The target was a DUF952 domain-containing protein from Xanthomonadales, possibly a single domain of the full protein. Its site comprised a helical face, neighbouring strands and adjoining loops, and the binder was a nanobody. All structures and outcomes here are a structural model's predictions, plausible but never checked by measurement.

Target sequence: MITSSGPRPAHIFHFADATQWAEQRLCGEYAPPGWEREGFIHCATAEQIPGVAQRHLQGRTNLLRLTLAAADLGDCLRYDWSEASGDWYPHVYSPIPVSAVCAAEIFLPEQGSVA

Starting nanobody: QVQLQESGGGLVAAGGSLRLSCAASGNTSGIAIQGWYRQAPGKERELVASITSSGITGYADSVKGRFTISRDNAKNTVYLAMASLKPEDTAVYYCAAISMRRPSGGNRVLDVKVYWGQGTQVTVSS

Folding the sequences together gives this model.
């Protein structure tokens, strides 16, 4: 399903609990606990990161920002409309293969930076 | 390798206080984040509080204003001061230390390891 009119960015981002990433990457794929309730994993484009951090990540000091190669996600990557944000957000409809992750960095949402 | 030893759990009446301690030993130089997680029966382990190596703290909404995380660098010990305890705080509390190292070459995926303590039971009676 085509959900946006512009070209998709080559990289998208997911914010993971560091302990979950550390443990799950050893098994070859990653999904946040409870993702099955929605059936997809929330991601963001680079431009969407400040809004996601402000709305959902404030006060967290245990986060890694995972950079995902969109080409490695295939048909599991879809862009869905968010009524609350008025924008199209990337969602991944399967666990994320560790091979699709090309960076993992500490993310501090109050400072807007990675370490 | 990092070894973590929790202490300070126990049975306490609602409204009471406890202080958990987590002493770290071994090679602690790579630790970037330390924290407390808890797991009640039948539930997923959840973050309670965390502290970065630079001292930035974070808390789950359910414990804000009641719990305080702190670190004594001289003793390599992280504390969780727990006040105004509720029966809902009943869980096994685990200390975690998260070690991060940037691998050599062009690889930007940090080498991340987690070390867990054995857990300490906190039971809050009504």
């Amino acid at each position: 399903m085509i959900t946006s009119s512009g070209p998709r960015p080559a990289h998208i981002f997911h914010f993971a609990d560091a302990t979950q990433w550390a443990e799950q990457r050893l098994c070859g794929e990653y999904a946040p606990p409870g993702w099955e309730r929605e059936g997809f994993i929330h991601c963001a484009t680079a431009e969407q990161i400040p809004g996601v951090a402000q709305r959902h990540l404030q006060g967290r000091t245990n986060l890694l920002r995972l950079t995902l190669a969109a080409a490695d996600l295939g048909d599991c990557l879809r862009y869905d409309w968010s009524e609350a944000s008025g924008d199209w957000y990337p969602h991944v409809y399967s666990p994320i293969p560790v091979s699709a992750v090309c960076a993992a960095e500490i993310f501090l949402p109050e400072q807007g930076s990675v370490a | 390798q990092v070894q973590l030893q929790e202490s300070g759990g126990g049975l306490v009446a609602a409204g009471g206080s406890l202080r958990l301690s987590c002493a770290a030993s071994g090679n602690t130089s790579g630790i970037a984040i330390q924290g407390w997680y808890r797991q009640a029966p039948g539930k997923e382990r959840e973050l309670v509080a965390s502290i970065t190596s630079s001292g930035i703290t974070g808390y789950a909404d359910s414990v804000k204003g009641r719990f305080t995380i702190s670190r004594d660098n001289a003793k390599n010990t992280v504390y969780l001061a727990m006040a105004s305890l509720k029966p809902e705080d009943t869980a096994v509390y685990y200390c975690a230390a998260i070690s991060m190292r940037r691998p050599s070459g062009g690889n930007r995926v940090l080498d991340v390891k987690v070390y867990w303590g054995q857990g300490t039971q906190v039971t809050v009676s009504s």

Numbering runs sequentially along each chain rather than by an antibody convention. Every substitution was made in the nanobody, and each step was compared with the working design, the best so far.

## Step 1: Ser50→Asn

Ser50, in CDR2, hydrogen-bonded to target Thr61. Replacing it was predicted to be damaging, and no reliable pose emerged. Asparagine can also hydrogen-bond, but its longer side chain probably fitted poorly against this loop.

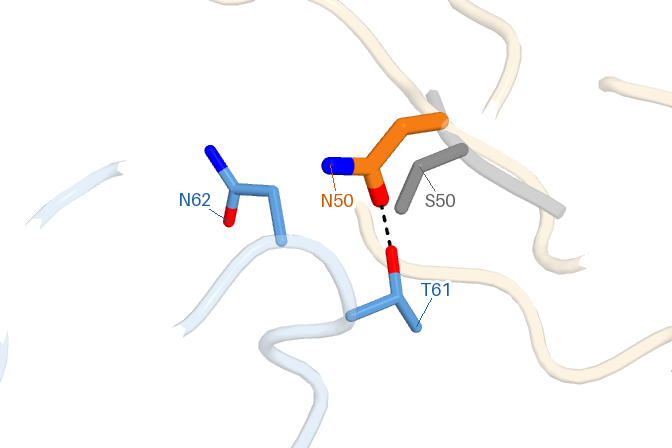
Ser50→Asn beside target Thr61 and Asn62, with the old side chain gray, the new one orange and target residues blue. In every panel, a dashed line is a polar contact in that particular model; some don't hold up in repeat predictions, and the text doesn't count them.

## Step 2: Ser50→Val/Met100→Trp

Ser50 bonded to target Thr61, while Met100 in CDR3 lay against target Leu64 and Ile106. The pair scored far below the working design, with no dependable placement. Valine lacks a hydroxyl and tryptophan is bulkier and stiffer than methionine, so either could have been responsible.

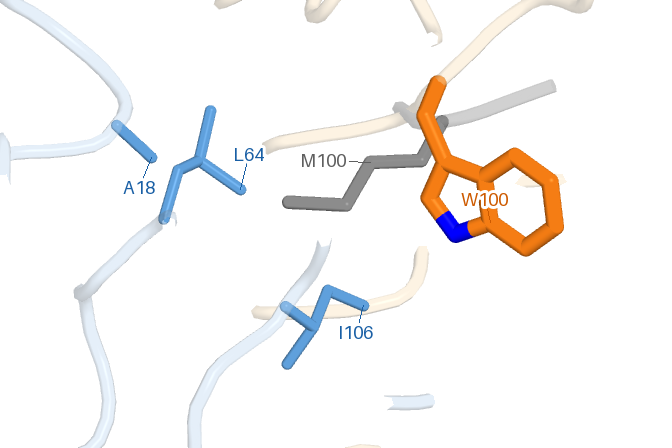
Met100→Trp laid onto the earlier pose, with target Ala18, Leu64 and Ile106.

## Step 3: Gly58→Ile/Leu110→Ile

Gly58 in CDR2 grazed target Gly59 and Thr61. Leu110 in CDR3 rested on target Ala104 and Glu105 and shared a backbone hydrogen bond with Ala104. The combination was predicted to be severely damaging, leaving the pose uncertain. Branching close to the backbone may have hindered either position.

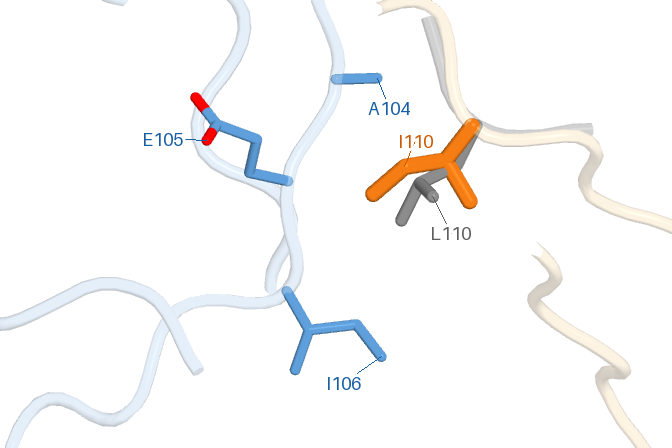
Leu110→Ile near target Ala104, Glu105 and Ile106.

## Step 4: Gly58→Val

Gly58, lightly touching target Gly59 and Thr61, now changed alone. The variant scored far below the working design and could not be placed reliably. Glycine probably allowed a close approach or a backbone shape that valine did not, so sparse contacts did not imply spare room.

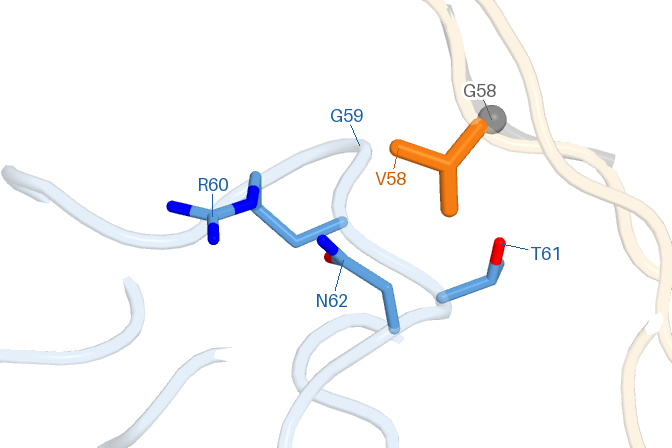
Gly58→Val laid onto the earlier pose, beside target Gly59 to Asn62.

## Step 5: Arg102→Asn/Asp111→Pro

In CDR3, Arg102 brushed target Ala115, and Asp111 formed a salt bridge with target Arg25. These substitutions were predicted to be highly damaging, and no clear pose resulted. Proline removes the charge and constrains the backbone, making it the likelier cause, though it was not tested alone.

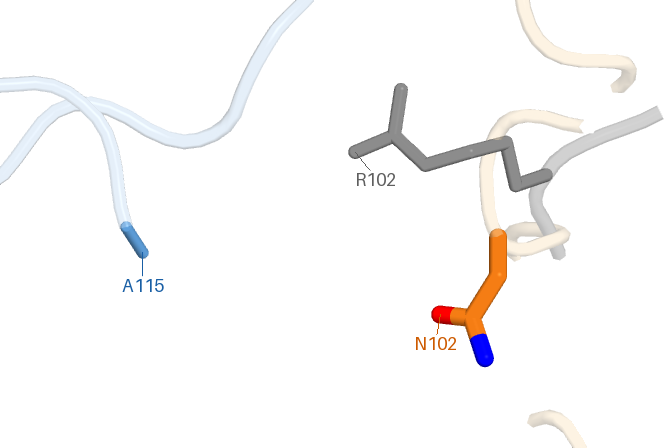
Arg102→Asn near target Ala115.

## Step 6: Ile98→Ser

Ile98 in CDR3 sat against Ala18 and Thr19 on the target's helix. Serine scored far below it, with no trustworthy pose. A small polar side chain presumably could not replace isoleucine's nonpolar cover of this patch.

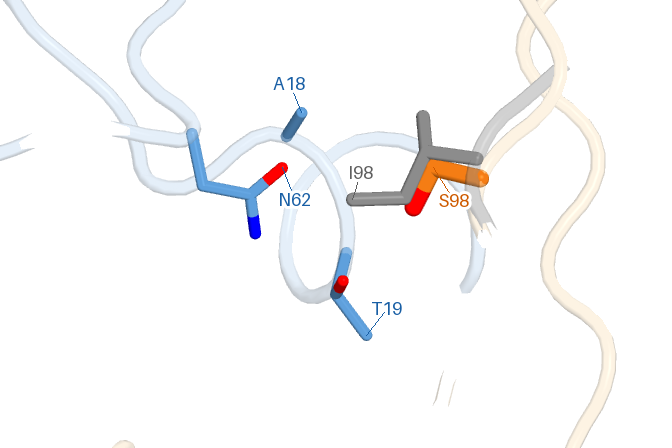
Ile98→Ser with target Ala18, Thr19 and Asn62.

## Step 7: Ser50→Trp/Gly58→Lys

Both original residues faced the target loop, Ser50 bonding to Thr61 and Gly58 skimming Gly59 and Thr61. The changes were predicted to be very damaging, and the binder's position was unresolved. Crowding was a plausible cause, since both side chains grew considerably.

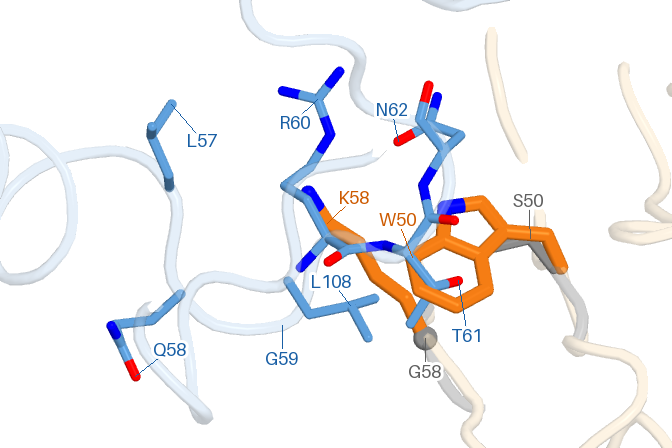
Ser50→Trp/Gly58→Lys laid onto the earlier pose, with target Leu57 to Asn62 and Leu108.

## Step 8: Ile98→Gln/Lys113→Val

Ile98 covered target Ala18 and Thr19, whereas Lys113 in CDR3 only just reached target Ala22. This variant fell far below the working design and yielded no firm pose. The result was consistent with a need for nonpolar bulk at position 98, although Val113 may have contributed.

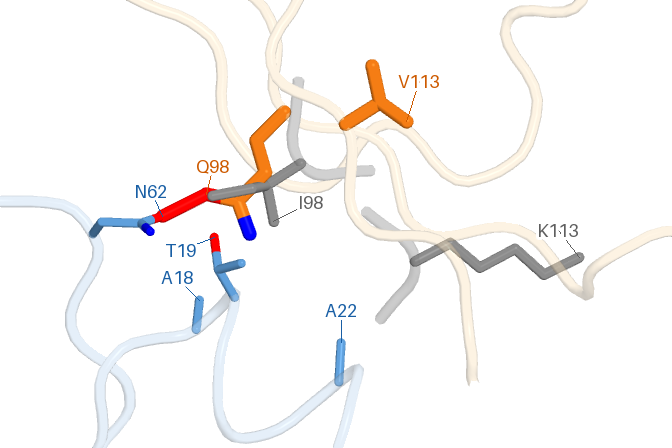
Ile98→Gln/Lys113→Val near target Ala18, Thr19, Ala22 and Asn62.

## Step 9: Thr57→Ala

Thr57 in CDR2 made only glancing contact with target Thr61. Alanine was predicted to be strongly advantageous and entered the working design. Its own contact stayed faint, but binder Ile33 gained packing and Tyr37 a hydrogen bond with target Asn62. Binder Val112 reached target Leu64, while Leu110 stopped packing against target Ala104. Trimming the side chain may have let the nanobody settle differently.

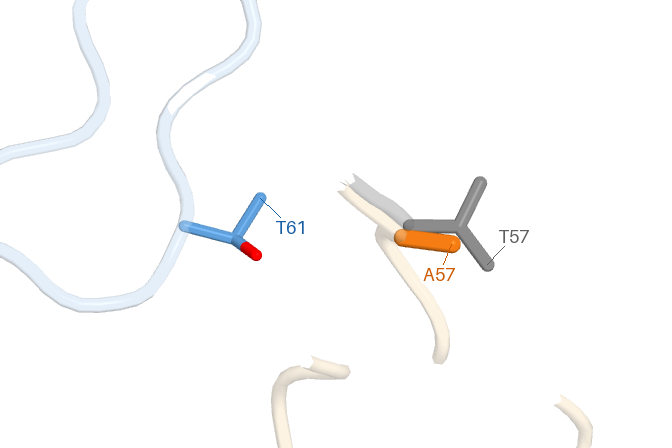
Thr57→Ala beside target Thr61.

## Step 10: Gly58→Ser/Val109→Met

Gly58 now made a backbone hydrogen bond to target Thr61, and Val109 in CDR3 lay on target Cys102 and Ala103. The pair scored far below the working design. Ser58 bonded to the backbone of target Gly59 and leaned on Thr61, while Met109 spanned target Val101 to Ala104. However, binder Ser50 lost its backbone bond to Thr61, and Tyr37 lost packing on target Asp17 and its bond to Asn62. The added contacts apparently came at the expense of more useful ones.

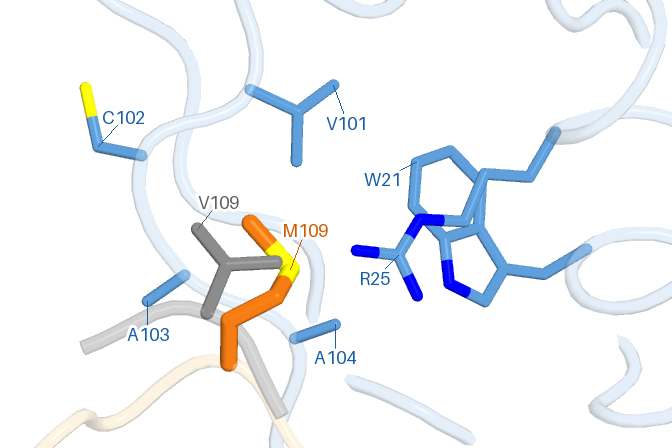
Val109→Met with target Trp21, Arg25 and Val101 to Ala104.

## Step 11: Arg102→Asp/Val109→Ile

Arg102 had no persistent target contact, and Val109 rested on target Cys102 and Ala103. Together the substitutions were predicted to be advantageous, and both were kept. Asp102 stayed clear of the target, while Ile109 made a backbone hydrogen bond with target Ala104. Binder Leu110 gained packing on target Ala103, though Tyr37 lost packing on target Asp17 and its bond to Asn62. Better pairing with the target strand may have helped, but the charge reversal could also have mattered.

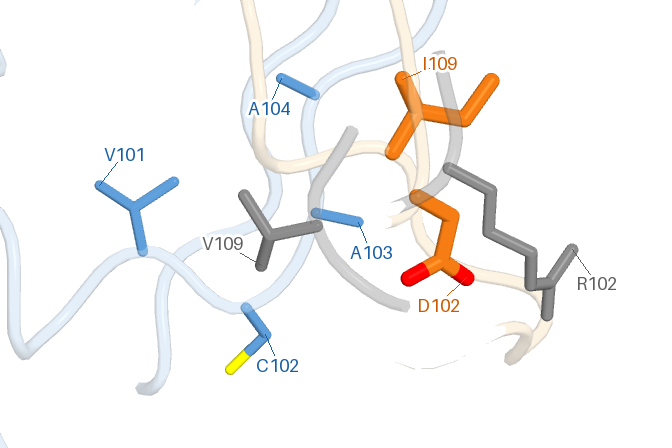
Arg102→Asp/Val109→Ile with target Val101 to Ala104.

## Step 12: Ala57→Asn/Asp111→Glu

Ala57 lightly touched target Thr61, and Asp111 paired with target Arg25. The variant scored below the working design. Asn57 remained a marginal contact and Glu111 lost the salt bridge, although binder Trp116 gained packing on target Glu23. Glutamate may have held the same charge in the wrong place, or asparagine may have undone the benefit of a small residue at 57.

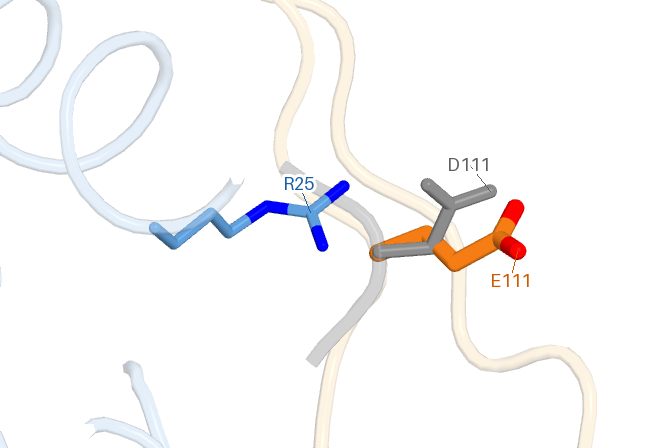
Asp111→Glu near target Arg25.

## Step 13: Val112→Ile

Val112 in CDR3 nestled against target Trp21, Ala22 and Leu64, with a backbone hydrogen bond to Arg25. The extra carbon was predicted to be damaging. Ile112 retained only Trp21 and Ala22, and binder Ile109 lost its backbone bond to target Ala104. Valine probably already filled the space, so isoleucine nudged the loop away.

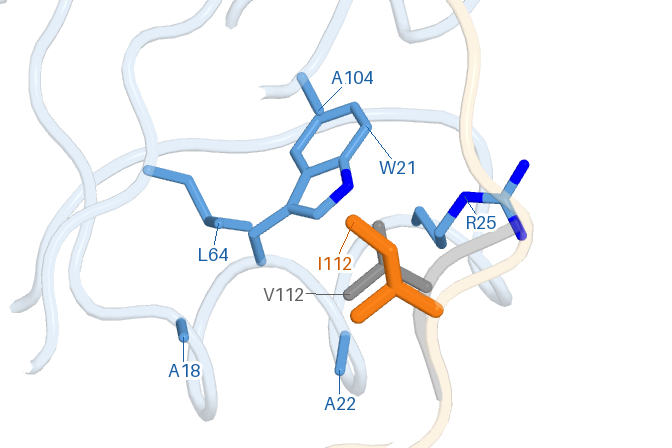
Val112→Ile among target Ala18, Trp21, Ala22, Arg25, Leu64 and Ala104.

## Step 14: Asn107→Ser

Asn107 in CDR3 had no lasting contact with the target. Serine was predicted to be tolerated, scoring about level with the working design, and was not adopted at this step. It also made no steady contact, though binder Tyr37 regained packing on target Asp17. Exchanging small polar residues away from the interface evidently mattered little.

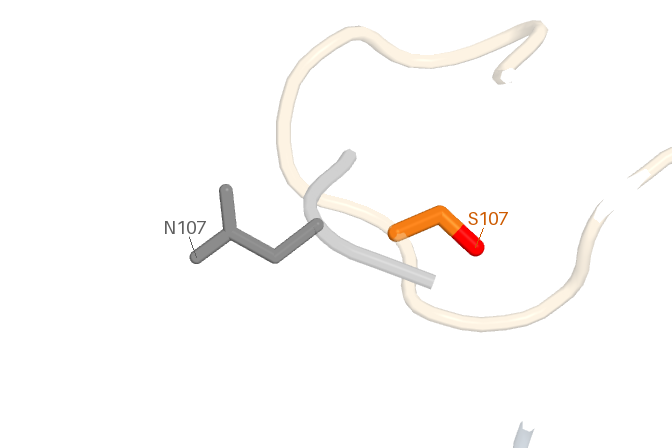
Asn107→Ser, with no target residue close enough to be drawn.

## Step 15: Asn107→Ser/Leu110→Lys

Asn107 stood clear of the target, while Leu110 lay against target Cys102 and Ala103. The pair scored above the working design and was carried forward. Ser107 remained clear, and Lys110 merely brushed target Ala104. Binder Ile109 took up packing on Cys102 and Ala103 but lost its backbone bond to Ala104, and binder Arg108 left Ala103. Since Ser107 alone was neutral, lysine probably supplied the gain, perhaps by favoring solvent and leaving the patch to Ile109.

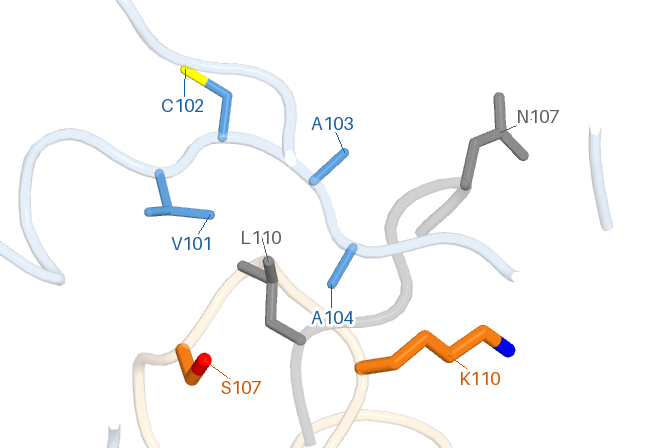
Asn107→Ser/Leu110→Lys with target Val101 to Ala104.

## Step 16: Ile33→Phe/Arg108→Asn

Ile33 in CDR1 touched target Asn62 and Ile106, and Arg108 in CDR3 now lacked a stable contact. The changes were predicted to be damaging. Phe33 kept both partners and added target Ala18, while Asn108 found none. The contacts did not explain the decline.

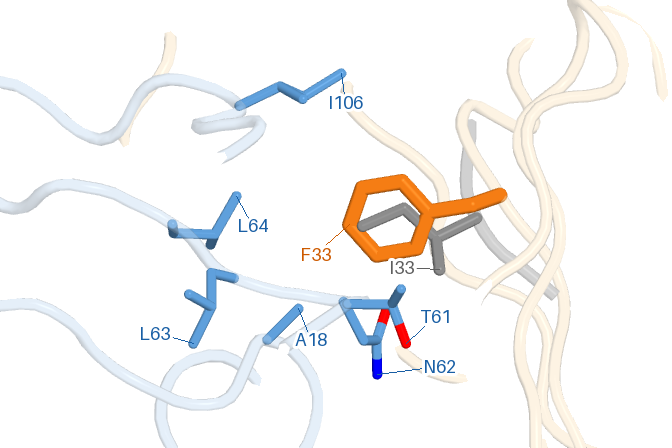
Ile33→Phe with target Ala18, Thr61 to Leu64 and Ile106.

## Step 17: Ser50→Ala/Arg108→Leu

Ser50 hydrogen-bonded to target Thr61 through both backbone and side chain, and also to the backbone of Asn62. Arg108 had no regular partner. This variant scored far below the working design. Ala50 packed against Thr61 but kept only its backbone bond, Leu108 made no steady contact, and binder Val112 lost its bond to target Arg25. The missing hydroxyl was a likely cause, though Leu108 could not be excluded.

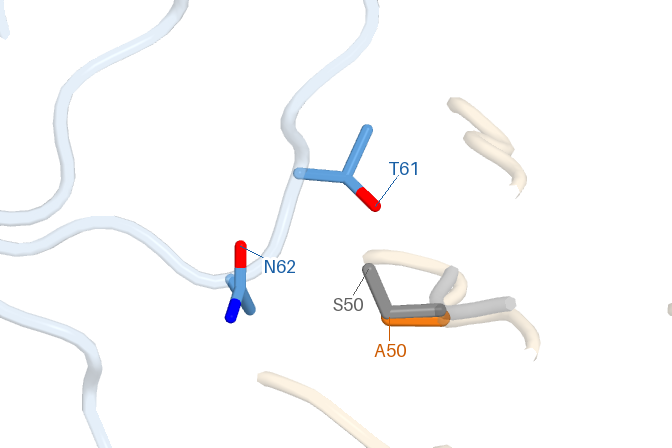
Ser50→Ala beside target Thr61 and Asn62.

## Step 18: Ala57→Gly/Ile98→Ala

Ala57 grazed target Thr61, and Ile98 covered target Ala18 and Thr19. Shrinking both was predicted to be severely damaging, and no convincing pose remained. Alanine, though nonpolar, was probably too short at 98, and glycine may also have loosened CDR2.

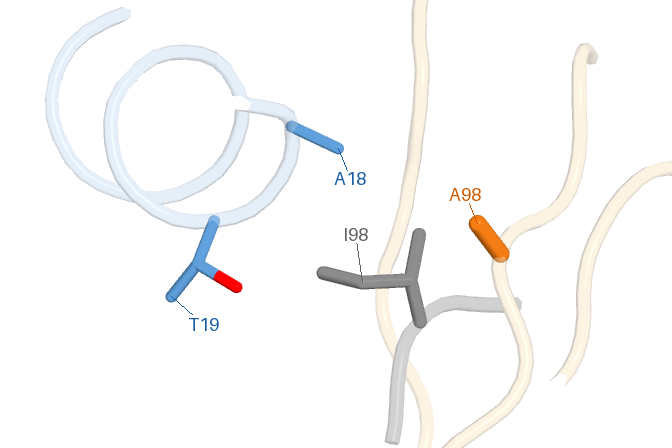
Ile98→Ala with target Ala18 and Thr19.

## The resulting design

The best design came from step 15 and carried Thr57→Ala/Arg102→Asp/Asn107→Ser/Val109→Ile/Leu110→Lys. It scored far above the starting nanobody, and its interface was predicted with confidence.

Final nanobody: QVQLQESGGGLVAAGGSLRLSCAASGNTSGIAIQGWYRQAPGKERELVASITSSGIAGYADSVKGRFTISRDNAKNTVYLAMASLKPEDTAVYYCAAISMRDPSGGSRIKDVKVYWGQGTQVTVSS

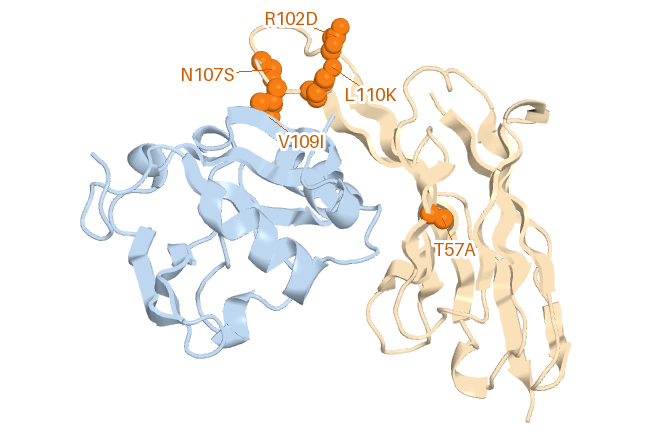
The whole final complex, with the target pale blue, the binder pale orange and side chains differing from the start as orange spheres.

## What the predictions favored

Against the target loop around Thr61 and Asn62, the predictions favored small binder residues: Ser50 with its hydroxyl, Gly58 with no side chain, and alanine rather than threonine at 57. Binder Ile33, Tyr37 and Leu47 also met Asn62, with Tyr37 bonding to target Asp17 as well.

Along the target helix and strands, they favored nonpolar side chains of closely matched size: Ile98 over Ala18 and Thr19, Val112 against Trp21, Ala22 and Leu64, and Ile109 along Val101 to Ala103. Binder Met100 covered target Leu64 and Ile106, and Asp111 paired with target Arg25, though neither was varied alone. Binder Val114 and Trp116, never varied, completed the helical contact around target Thr19 and Glu23. Lysine appeared preferable to leucine at binder position 110, at the edge of the interface.

The changes to avoid, on these predictions, were added bulk at binder positions 50, 58 and 112, smaller or polar residues at 98, and probably any loss of the Ser50 hydroxyl or the Asp111 salt bridge.